Edits to a nanobody against an Hfq-related domain-containing protein

The target is the Hfq-related domain-containing protein from Cyanophyceae.

Target sequence: MAITDFDTSLPSIRQVQNLIKQAAALDFKLVTGDLIKGRILWQDPDCICVVDENSQQITIWKSAIAYFKSVNG

Starting nanobody, the first template, with residues numbered in order along the chain: QVQLVESGGGLVQSGDSLRLSCTASGRSISDYILGWYRQAPGKRRELVADIGTAGSTYYADSVKGRFTISRDNTKDTVYLQMNSLKPEDTAVYYCNAVRVGESAQYWGKGTQVTVSS

Here is the predicted structure of the unmutated complex.
Amino acid sequence: MAITDFDTSLPSIRQVQNLIKQAAALDFKLVTGDLIKGRILWQDPDCICVVDENSQQITIWKSAIAYFKSVNG
Amino acid sequence: QVQLVESGGGLVQSGDSLRLSCTASGRSISDYILGWYRQAPGKRRELVADIGTAGSTYYADSVKGRFTISRDNTKDTVYLQMNSLKPEDTAVYYCNAVRVGESAQYWGKGTQVTVSS
């Protein structure tokens, strides 16, 4: 973790904070074209950790994410 | 730290219903993602359903519309209501808990569900 905490005033950081609290089910599309389905366990400035549908914890560098979206149903 | 104990498995016939329970001890489950996985002989363990801390659910395609996951945080228990059971649902069912904000993960010992035709 950097000496200064990441900036929680940023909407993107707050969005992820809320998704962690909710443990929401998400789809992550990586710049590689891969799809990861899971729930975010934690974040830091550069990374998120997702538990996937195999109960495997995958650390993803945020720069590798093309987009993510909610799994609504 | 957290011990998970499944119950409610058994032998039933095709079309029957069964309700599995998984009770946690040692910690409150309120901060945990809770899930049910199953493993049939000779197959990989697969996710059946899970439920987030705020109640967001996910279901495998093979069980959608037939199974319902729910949680009762006051009893530290997660449930799997299994309706319209098929022989293909025969497996050992495992309870899983993953704590949000940490890497801690816990598994139950499993409960056998056998569905005869």

Every structure here, and every verdict on binding, is computed from a modeled interface and not measured in a laboratory.

Problem. G52 sits in the binder's CDR2 and has no side chain beyond a hydrogen. The edit is G52A, which adds one methyl group. How does the mutant compare with the template?

Solution. The G52A mutant ranks far worse in the predictions, so the template stays as it is. In the template, G52 lies close to the target's Q22, A23 and R39 but makes little contact with them. With A52 in place, the model no longer settles on a trustworthy placement of the binder, so there are no new contacts to read. One inference is that this spot is too tight even for a methyl group.

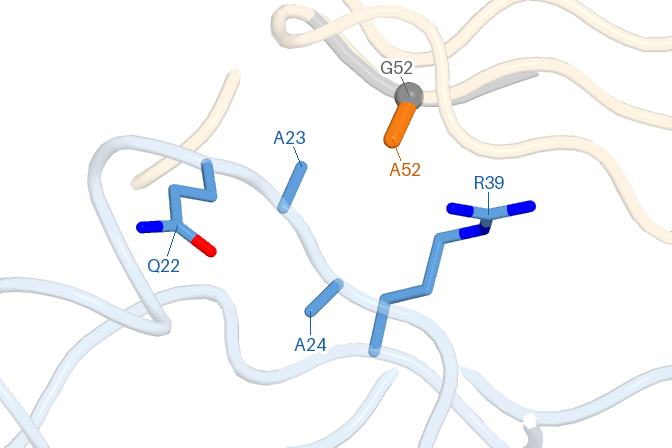
G52A, with the mutant laid onto the template's pose, the old side chain in gray, the new one in orange and the target's Q22, A23, A24 and R39 in blue. Each close-up shows one of several predicted models, with close polar atoms joined by dashes; the text counts only contacts that most of the models share.

Problem. Y58 is also in CDR2, near its end. The edit Y58L trades an aromatic ring with a hydroxyl group for a smaller, purely nonpolar side chain. Does predicted binding get stronger or weaker?

Solution. Predicted binding is stronger, and L58 is carried forward into the template. Y58 makes a hydrogen bond to the target's E53. L58 gives that up and instead packs against the target's A25, K37 and V71. Nearby, the S56 side chain gains a hydrogen bond to R39, while the D50 backbone loses one to the same residue. The likely reason for the gain is that a nonpolar side chain suits the nonpolar surface of A25 and V71.

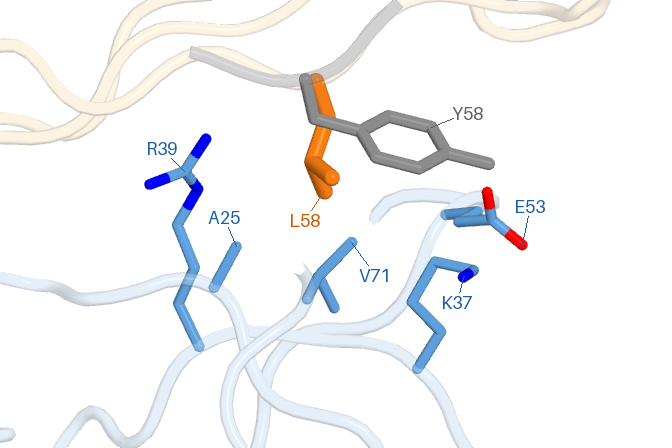
Y58L, drawn with the target's A25, K37, R39, E53 and V71.

Problem. S56 is a small polar residue in CDR2. The edit S56W puts the largest aromatic side chain in its place. What should happen to affinity?

Solution. The edit is expected to reduce affinity severely, and the template is unchanged. S56 holds the target's R39 with two hydrogen bonds, one from its backbone and one from its side chain. W56 has neither and rests against Q22 instead. The disturbance spreads: I33 loses its packing on R39, and Y37 loses both its packing on N54 and its hydrogen bond to the backbone of S55, although D50 now packs on R39. Tryptophan is probably too bulky to sit where serine does.

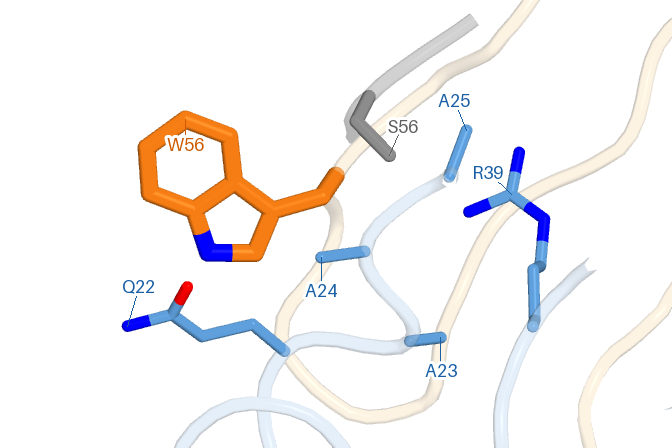
S56W, drawn with the target's Q22, A23, A24, A25 and R39.

Problem. V98 lies in the middle of CDR3. The edit V98L keeps the side chain nonpolar but makes it one carbon larger. Is the extra carbon useful?

Solution. The mutant scores below the template in the predictions, so V98 stays. V98 packs on the target's L41; L98 packs on L41 and also reaches V51. Set against that local gain, Y37 loses its packing on N54 and its hydrogen bond to the backbone of S55. Perhaps the larger side chain fits only by shifting its surroundings, at a cost the added contact doesn't repay.

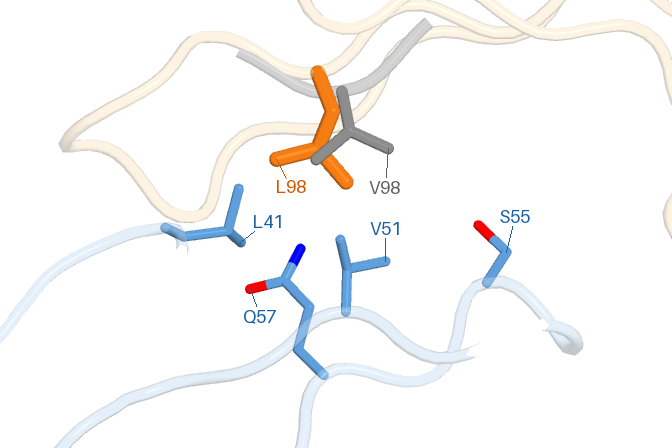
V98L, drawn with the target's L41, V51, S55 and Q57.

Problem. Return to G52 in CDR2. The edit G52K installs a long side chain with a positive charge. Can a side chain with this much reach find a partner on the target?

Solution. Predicted affinity is far lower, and the template keeps its glycine. The old residue sits near the target's Q22, A23 and R39 with only slight contact, and the model offers no dependable pose for K52. Size is the simplest explanation, since alanine fails here too without any charge. Lysine's positive charge, close to that of R39, may add to the trouble.

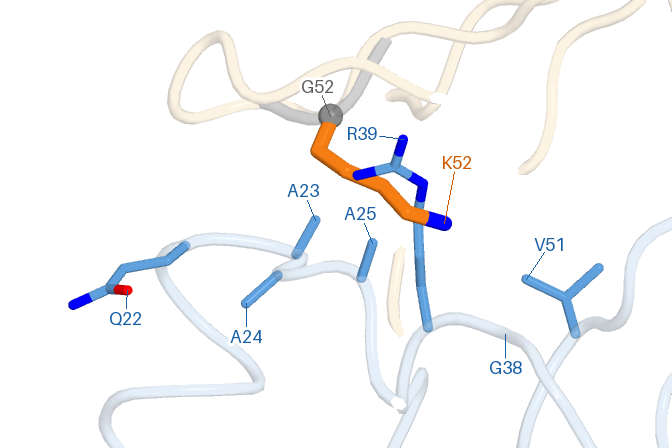
G52K, with the mutant laid onto the template's pose and the target's Q22, A23, A24, A25, G38, R39 and V51 drawn.

Problem. T53 follows directly in CDR2, with a hydroxyl and a methyl group on a compact side chain. The edit T53D replaces it with a negatively charged residue of similar size. How does the mutant rank?

Solution. It ranks far worse, and T53 remains. The T53 side chain hydrogen-bonds to the backbone of the target's K21 and Q22 and also packs on A23. For D53 the model gives no pose worth trusting, so the fate of those contacts is unknown. Aspartate lacks threonine's methyl group and brings a charge, and either difference could matter next to A23.

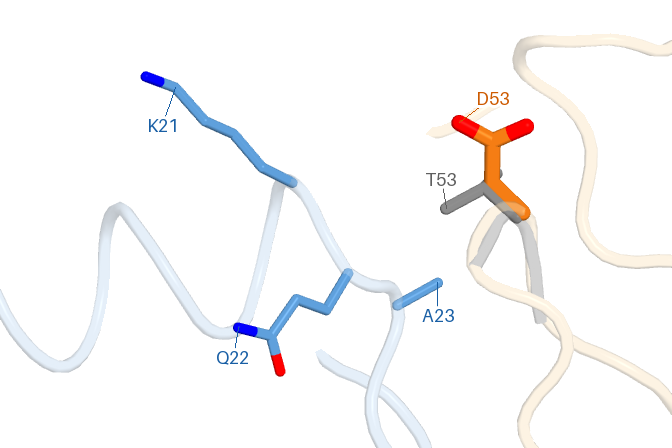
T53D, with the mutant laid onto the template's pose and the target's K21, Q22 and A23 drawn.

Problem. I33 belongs to CDR1 and has a branched nonpolar side chain. The edit I33P puts in proline, which is also nonpolar but smaller and more rigid. Will that serve as well?

Solution. The edit is expected to reduce affinity by a wide margin, and the template is kept. I33 packs on the target's A23 and R39. With P33 the predicted placement of the binder becomes unreliable, and no replacement contacts can be named. Proline's smaller, stiffer ring probably can't stand in for isoleucine here.

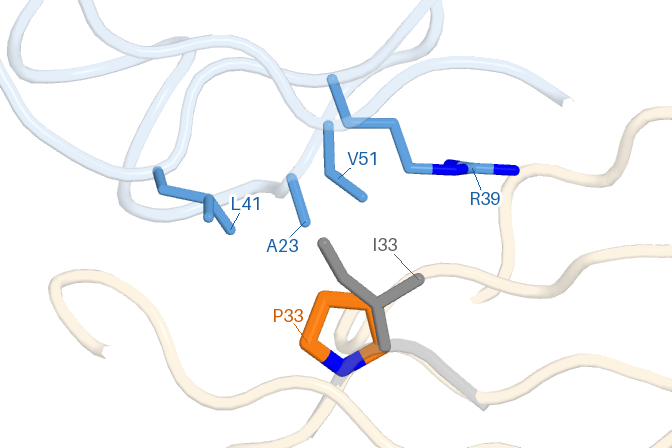
I33P, with the mutant laid onto the template's pose and the target's A23, R39, L41 and V51 drawn.

Problem. Consider S56 in CDR2 again. The edit S56V is gentler than tryptophan: valine is only a little larger than serine, but it has no polar group. Does the mutant keep pace with the template?

Solution. It ranks worse in the predictions, so S56 stays. The backbone hydrogen bond to the target's R39 survives in V56, but the one from the serine side chain is gone. T53 also loses its hydrogen bond to the backbone of Q22. A plausible reason is that valine's nonpolar side chain cannot hydrogen-bond to R39 as serine's does.

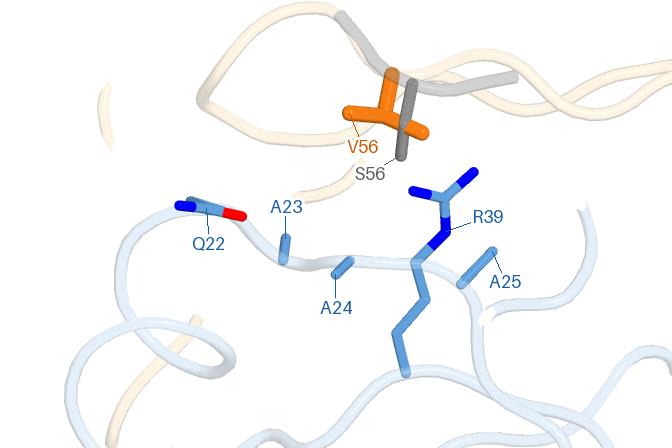
S56V, drawn with the target's Q22, A23, A24, A25 and R39.

Problem. G101 is a glycine in CDR3. The edit G101E gives it a long, negatively charged side chain. Does the loop tolerate it?

Solution. Predicted binding is far weaker, and G101 is retained. In the template, G101 and the target's L41 are joined by a hydrogen bond between their backbones. No confident placement emerges for the E101 mutant. The inference is that a bulky, charged side chain does not belong so close to the nonpolar L41.

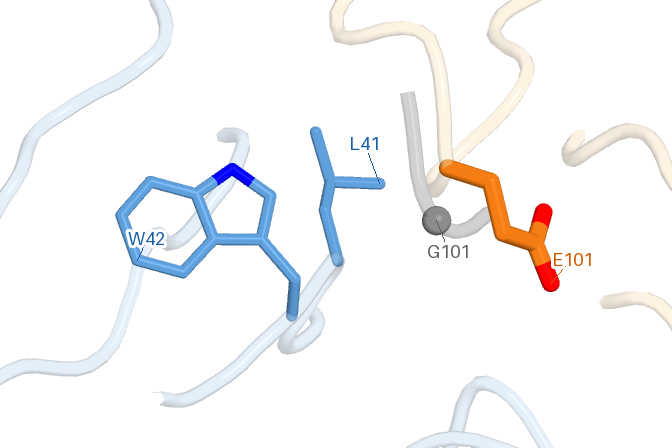
G101E, with the mutant laid onto the template's pose and the target's L41 and W42 drawn.

Problem. T53 in CDR2 is edited once more, this time as T53S. Serine keeps the hydroxyl group and drops only the methyl. Is the hydroxyl enough?

Solution. The mutant scores below the template in the predictions, so threonine holds its place. T53 hydrogen-bonds through its side chain to the backbone of K21 and Q22 and packs on A23, all on the target. S53 keeps only the bond to K21. Farther away, Y37 loses its hydrogen bond to the backbone of S55, and L58 loses its packing on A25 and V71. The missing methyl group is the likely source of the lost packing on A23.

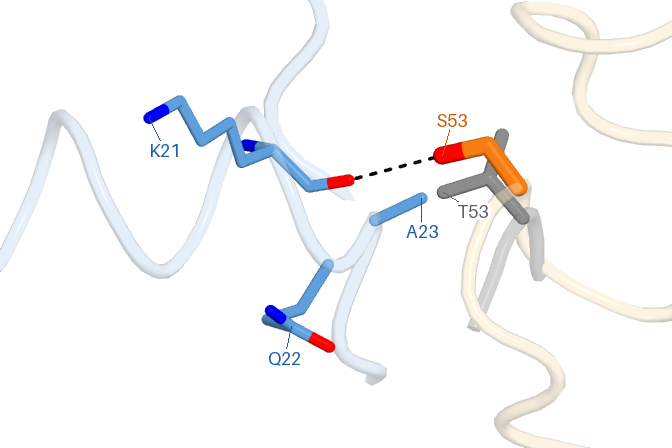
T53S, drawn with the target's K21, Q22 and A23.

Problem. S103 lies in CDR3. The edit S103K swaps a small polar side chain for a long, positively charged one. What does this do to predicted affinity?

Solution. Predicted affinity is much lower, and S103 stays. The serine makes two hydrogen bonds to the target's Q57, one from its backbone and one from its side chain. K103 keeps the backbone bond and loses the other. That is a modest change in contacts for so large a drop, so the bulk or charge of lysine may be the real burden.

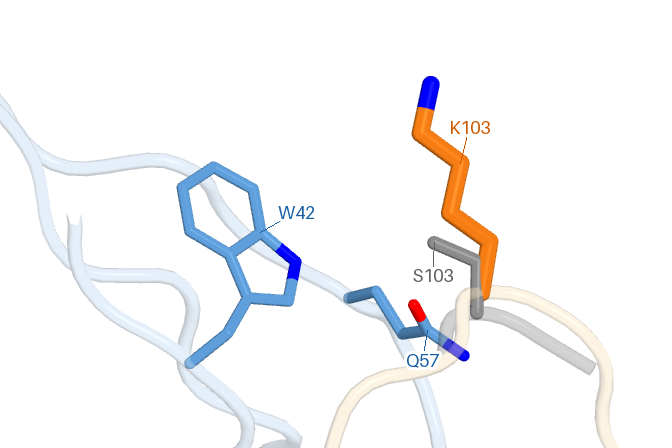
S103K, drawn with the target's W42 and Q57.

Problem. R99 is a charged residue in CDR3, between V98 and V100. The edit R99V makes it nonpolar and shorter. Does the mutant rank better or worse?

Solution. It ranks worse, and R99 is kept. Both the arginine and the valine come only marginally near the target's L41, and no other contact changes. The contacts therefore don't explain the result.

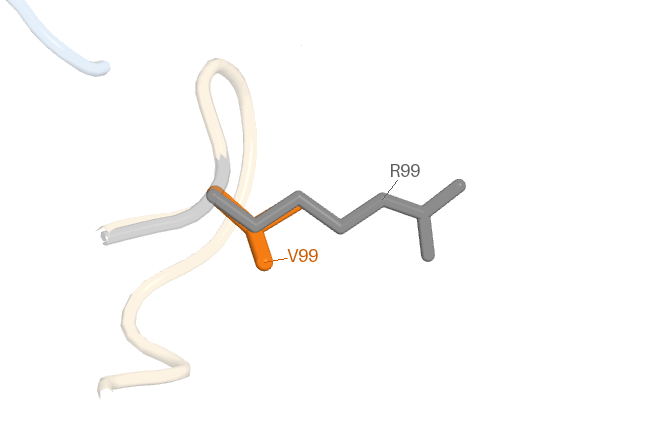
R99V, with no target residue close enough to be drawn.

Problem. A further edit at T53 is T53Q. Glutamine is polar and uncharged, with a longer side chain than threonine. Could the added length help?

Solution. The edit is expected to reduce affinity sharply, and the template does not change. The T53 side chain hydrogen-bonds to the backbone of the target's K21 and Q22, and it packs on A23. Q53 bonds to the backbone of I20 and K21 instead, without the Q22 bond or the A23 packing. L58 also loses V71, and V100 loses I20. Glutamine still forms two hydrogen bonds, so its greater size is the likelier problem.

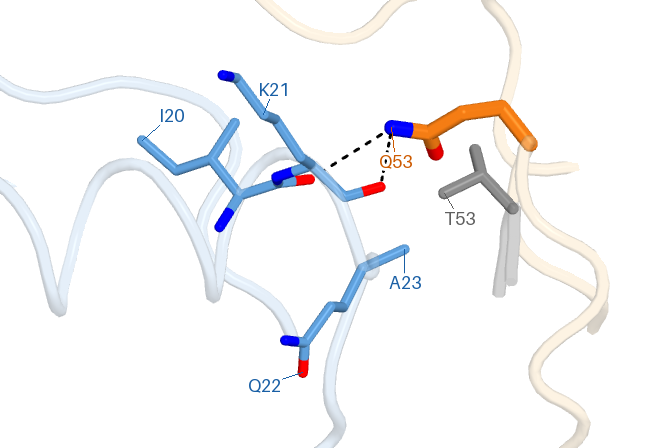
T53Q, drawn with the target's I20, K21, Q22 and A23.

Problem. S103 in CDR3 is edited again, now as S103G, which removes the side chain altogether. What is that side chain worth?

Solution. The mutant scores above the template in the predictions, and G103 is carried forward. The serine side chain's hydrogen bond to the target's Q57 disappears, while the backbone bond to Q57 remains. Elsewhere, V98 gains packing on V51, and T53 loses its hydrogen bond to the backbone of Q22. It seems that the serine side chain is dispensable and that this position favors a small residue.

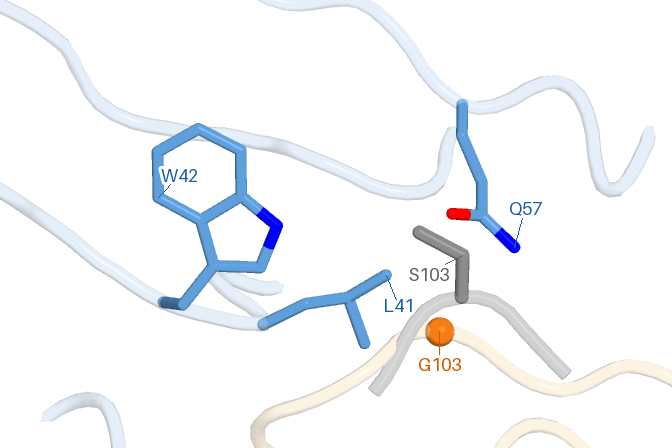
S103G, drawn with the target's L41, W42 and Q57.

Problem. V98 in CDR3 now packs on both L41 and V51 of the target. The edit V98I adds one carbon while keeping the branched shape near the backbone. Does it improve on valine?

Solution. The mutant ranks about level with the template, so V98 is left in place. I98 packs on the same two residues, L41 and V51. Several contacts appear elsewhere: Y37 hydrogen-bonds to S55, the T53 side chain bonds to the backbone of Q22, and A54 and Q22 are linked backbone to backbone. Why these additions bring no predicted gain is not clear from the contacts.

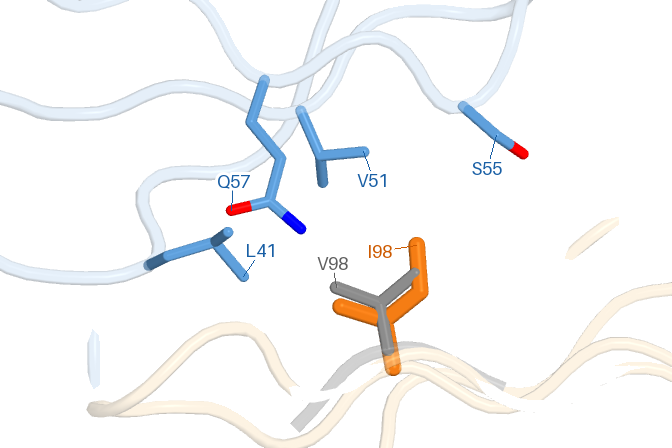
V98I, drawn with the target's L41, V51, S55 and Q57.

Problem. A54 is a small nonpolar residue in CDR2. The edit A54Y replaces its methyl group with a large aromatic ring that ends in a hydroxyl. Does the bulk help or hurt?

Solution. Predicted binding is stronger, and Y54 joins the template. A54 packs only on the target's Q22, whereas Y54 covers both K21 and Q22. Around it, the D50 backbone gains a hydrogen bond to R39, T53 regains its bond to the backbone of Q22, and L58 packs on K37; V98 loses V51. The broader surface of the tyrosine probably accounts for the added packing.

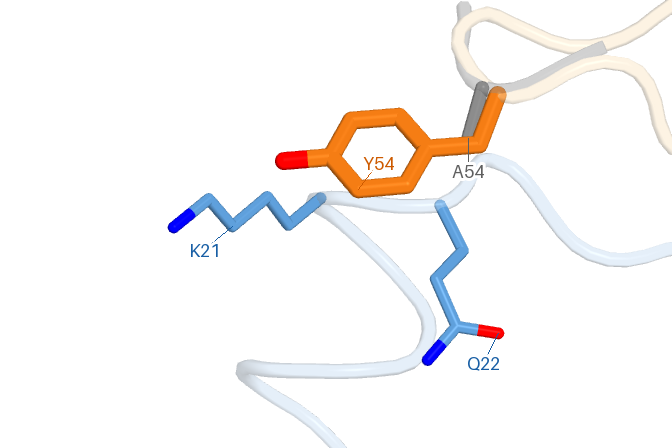
A54Y, drawn with the target's K21 and Q22.

The best design overall carries Y58L, S103G and A54Y together, and it ranks far better than the starting nanobody in the predictions.

Best design: QVQLVESGGGLVQSGDSLRLSCTASGRSISDYILGWYRQAPGKRRELVADIGTYGSTLYADSVKGRFTISRDNTKDTVYLQMNSLKPEDTAVYYCNAVRVGEGAQYWGKGTQVTVSS

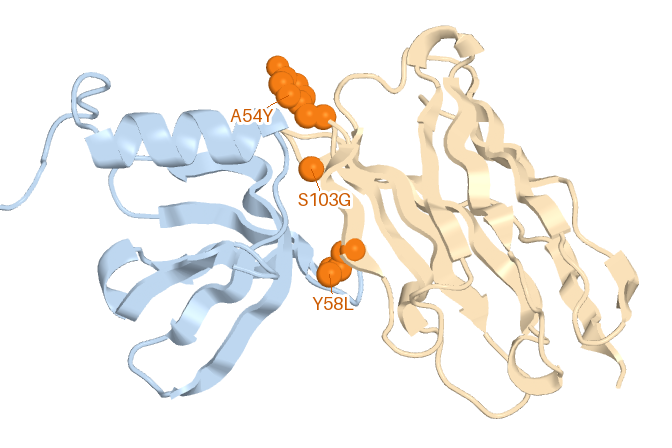
The whole final complex, with the target in pale blue, the binder in pale orange and the side chains that differ from the start as orange spheres.

What does this target want from a binder? The predictions favor a CDR2 that fits closely against K21, Q22, A23 and R39 of the target. Position 52 should stay glycine, since both a small and a large replacement fail. Position 53 wants threonine, whose hydroxyl and methyl groups are both in use; serine, aspartate and glutamine all rank lower. Position 54 accepts a broad aromatic side chain over K21 and Q22, and position 58 prefers nonpolar leucine to tyrosine. At position 56, small, polar serine beats both valine and tryptophan. D50 forms a salt bridge with R39 in the final model, which makes it sensible to keep, though no edit tests it. I33 packs on A23 and R39, and proline is a poor substitute.

In CDR3, position 98 calls for a modest, branched nonpolar side chain against L41: valine and isoleucine are about equal, and leucine ranks lower. G101 should remain small and uncharged, as far as one edit can show. Position 103 does best as glycine and very poorly as lysine. R99 is worth keeping, for reasons the contacts leave open.

The main things to avoid are bulk or charge at the tight positions, 52, 101 and 103. A hydrogen bond is not always worth saving either: the predictions favor giving one up at 58 and another at 103.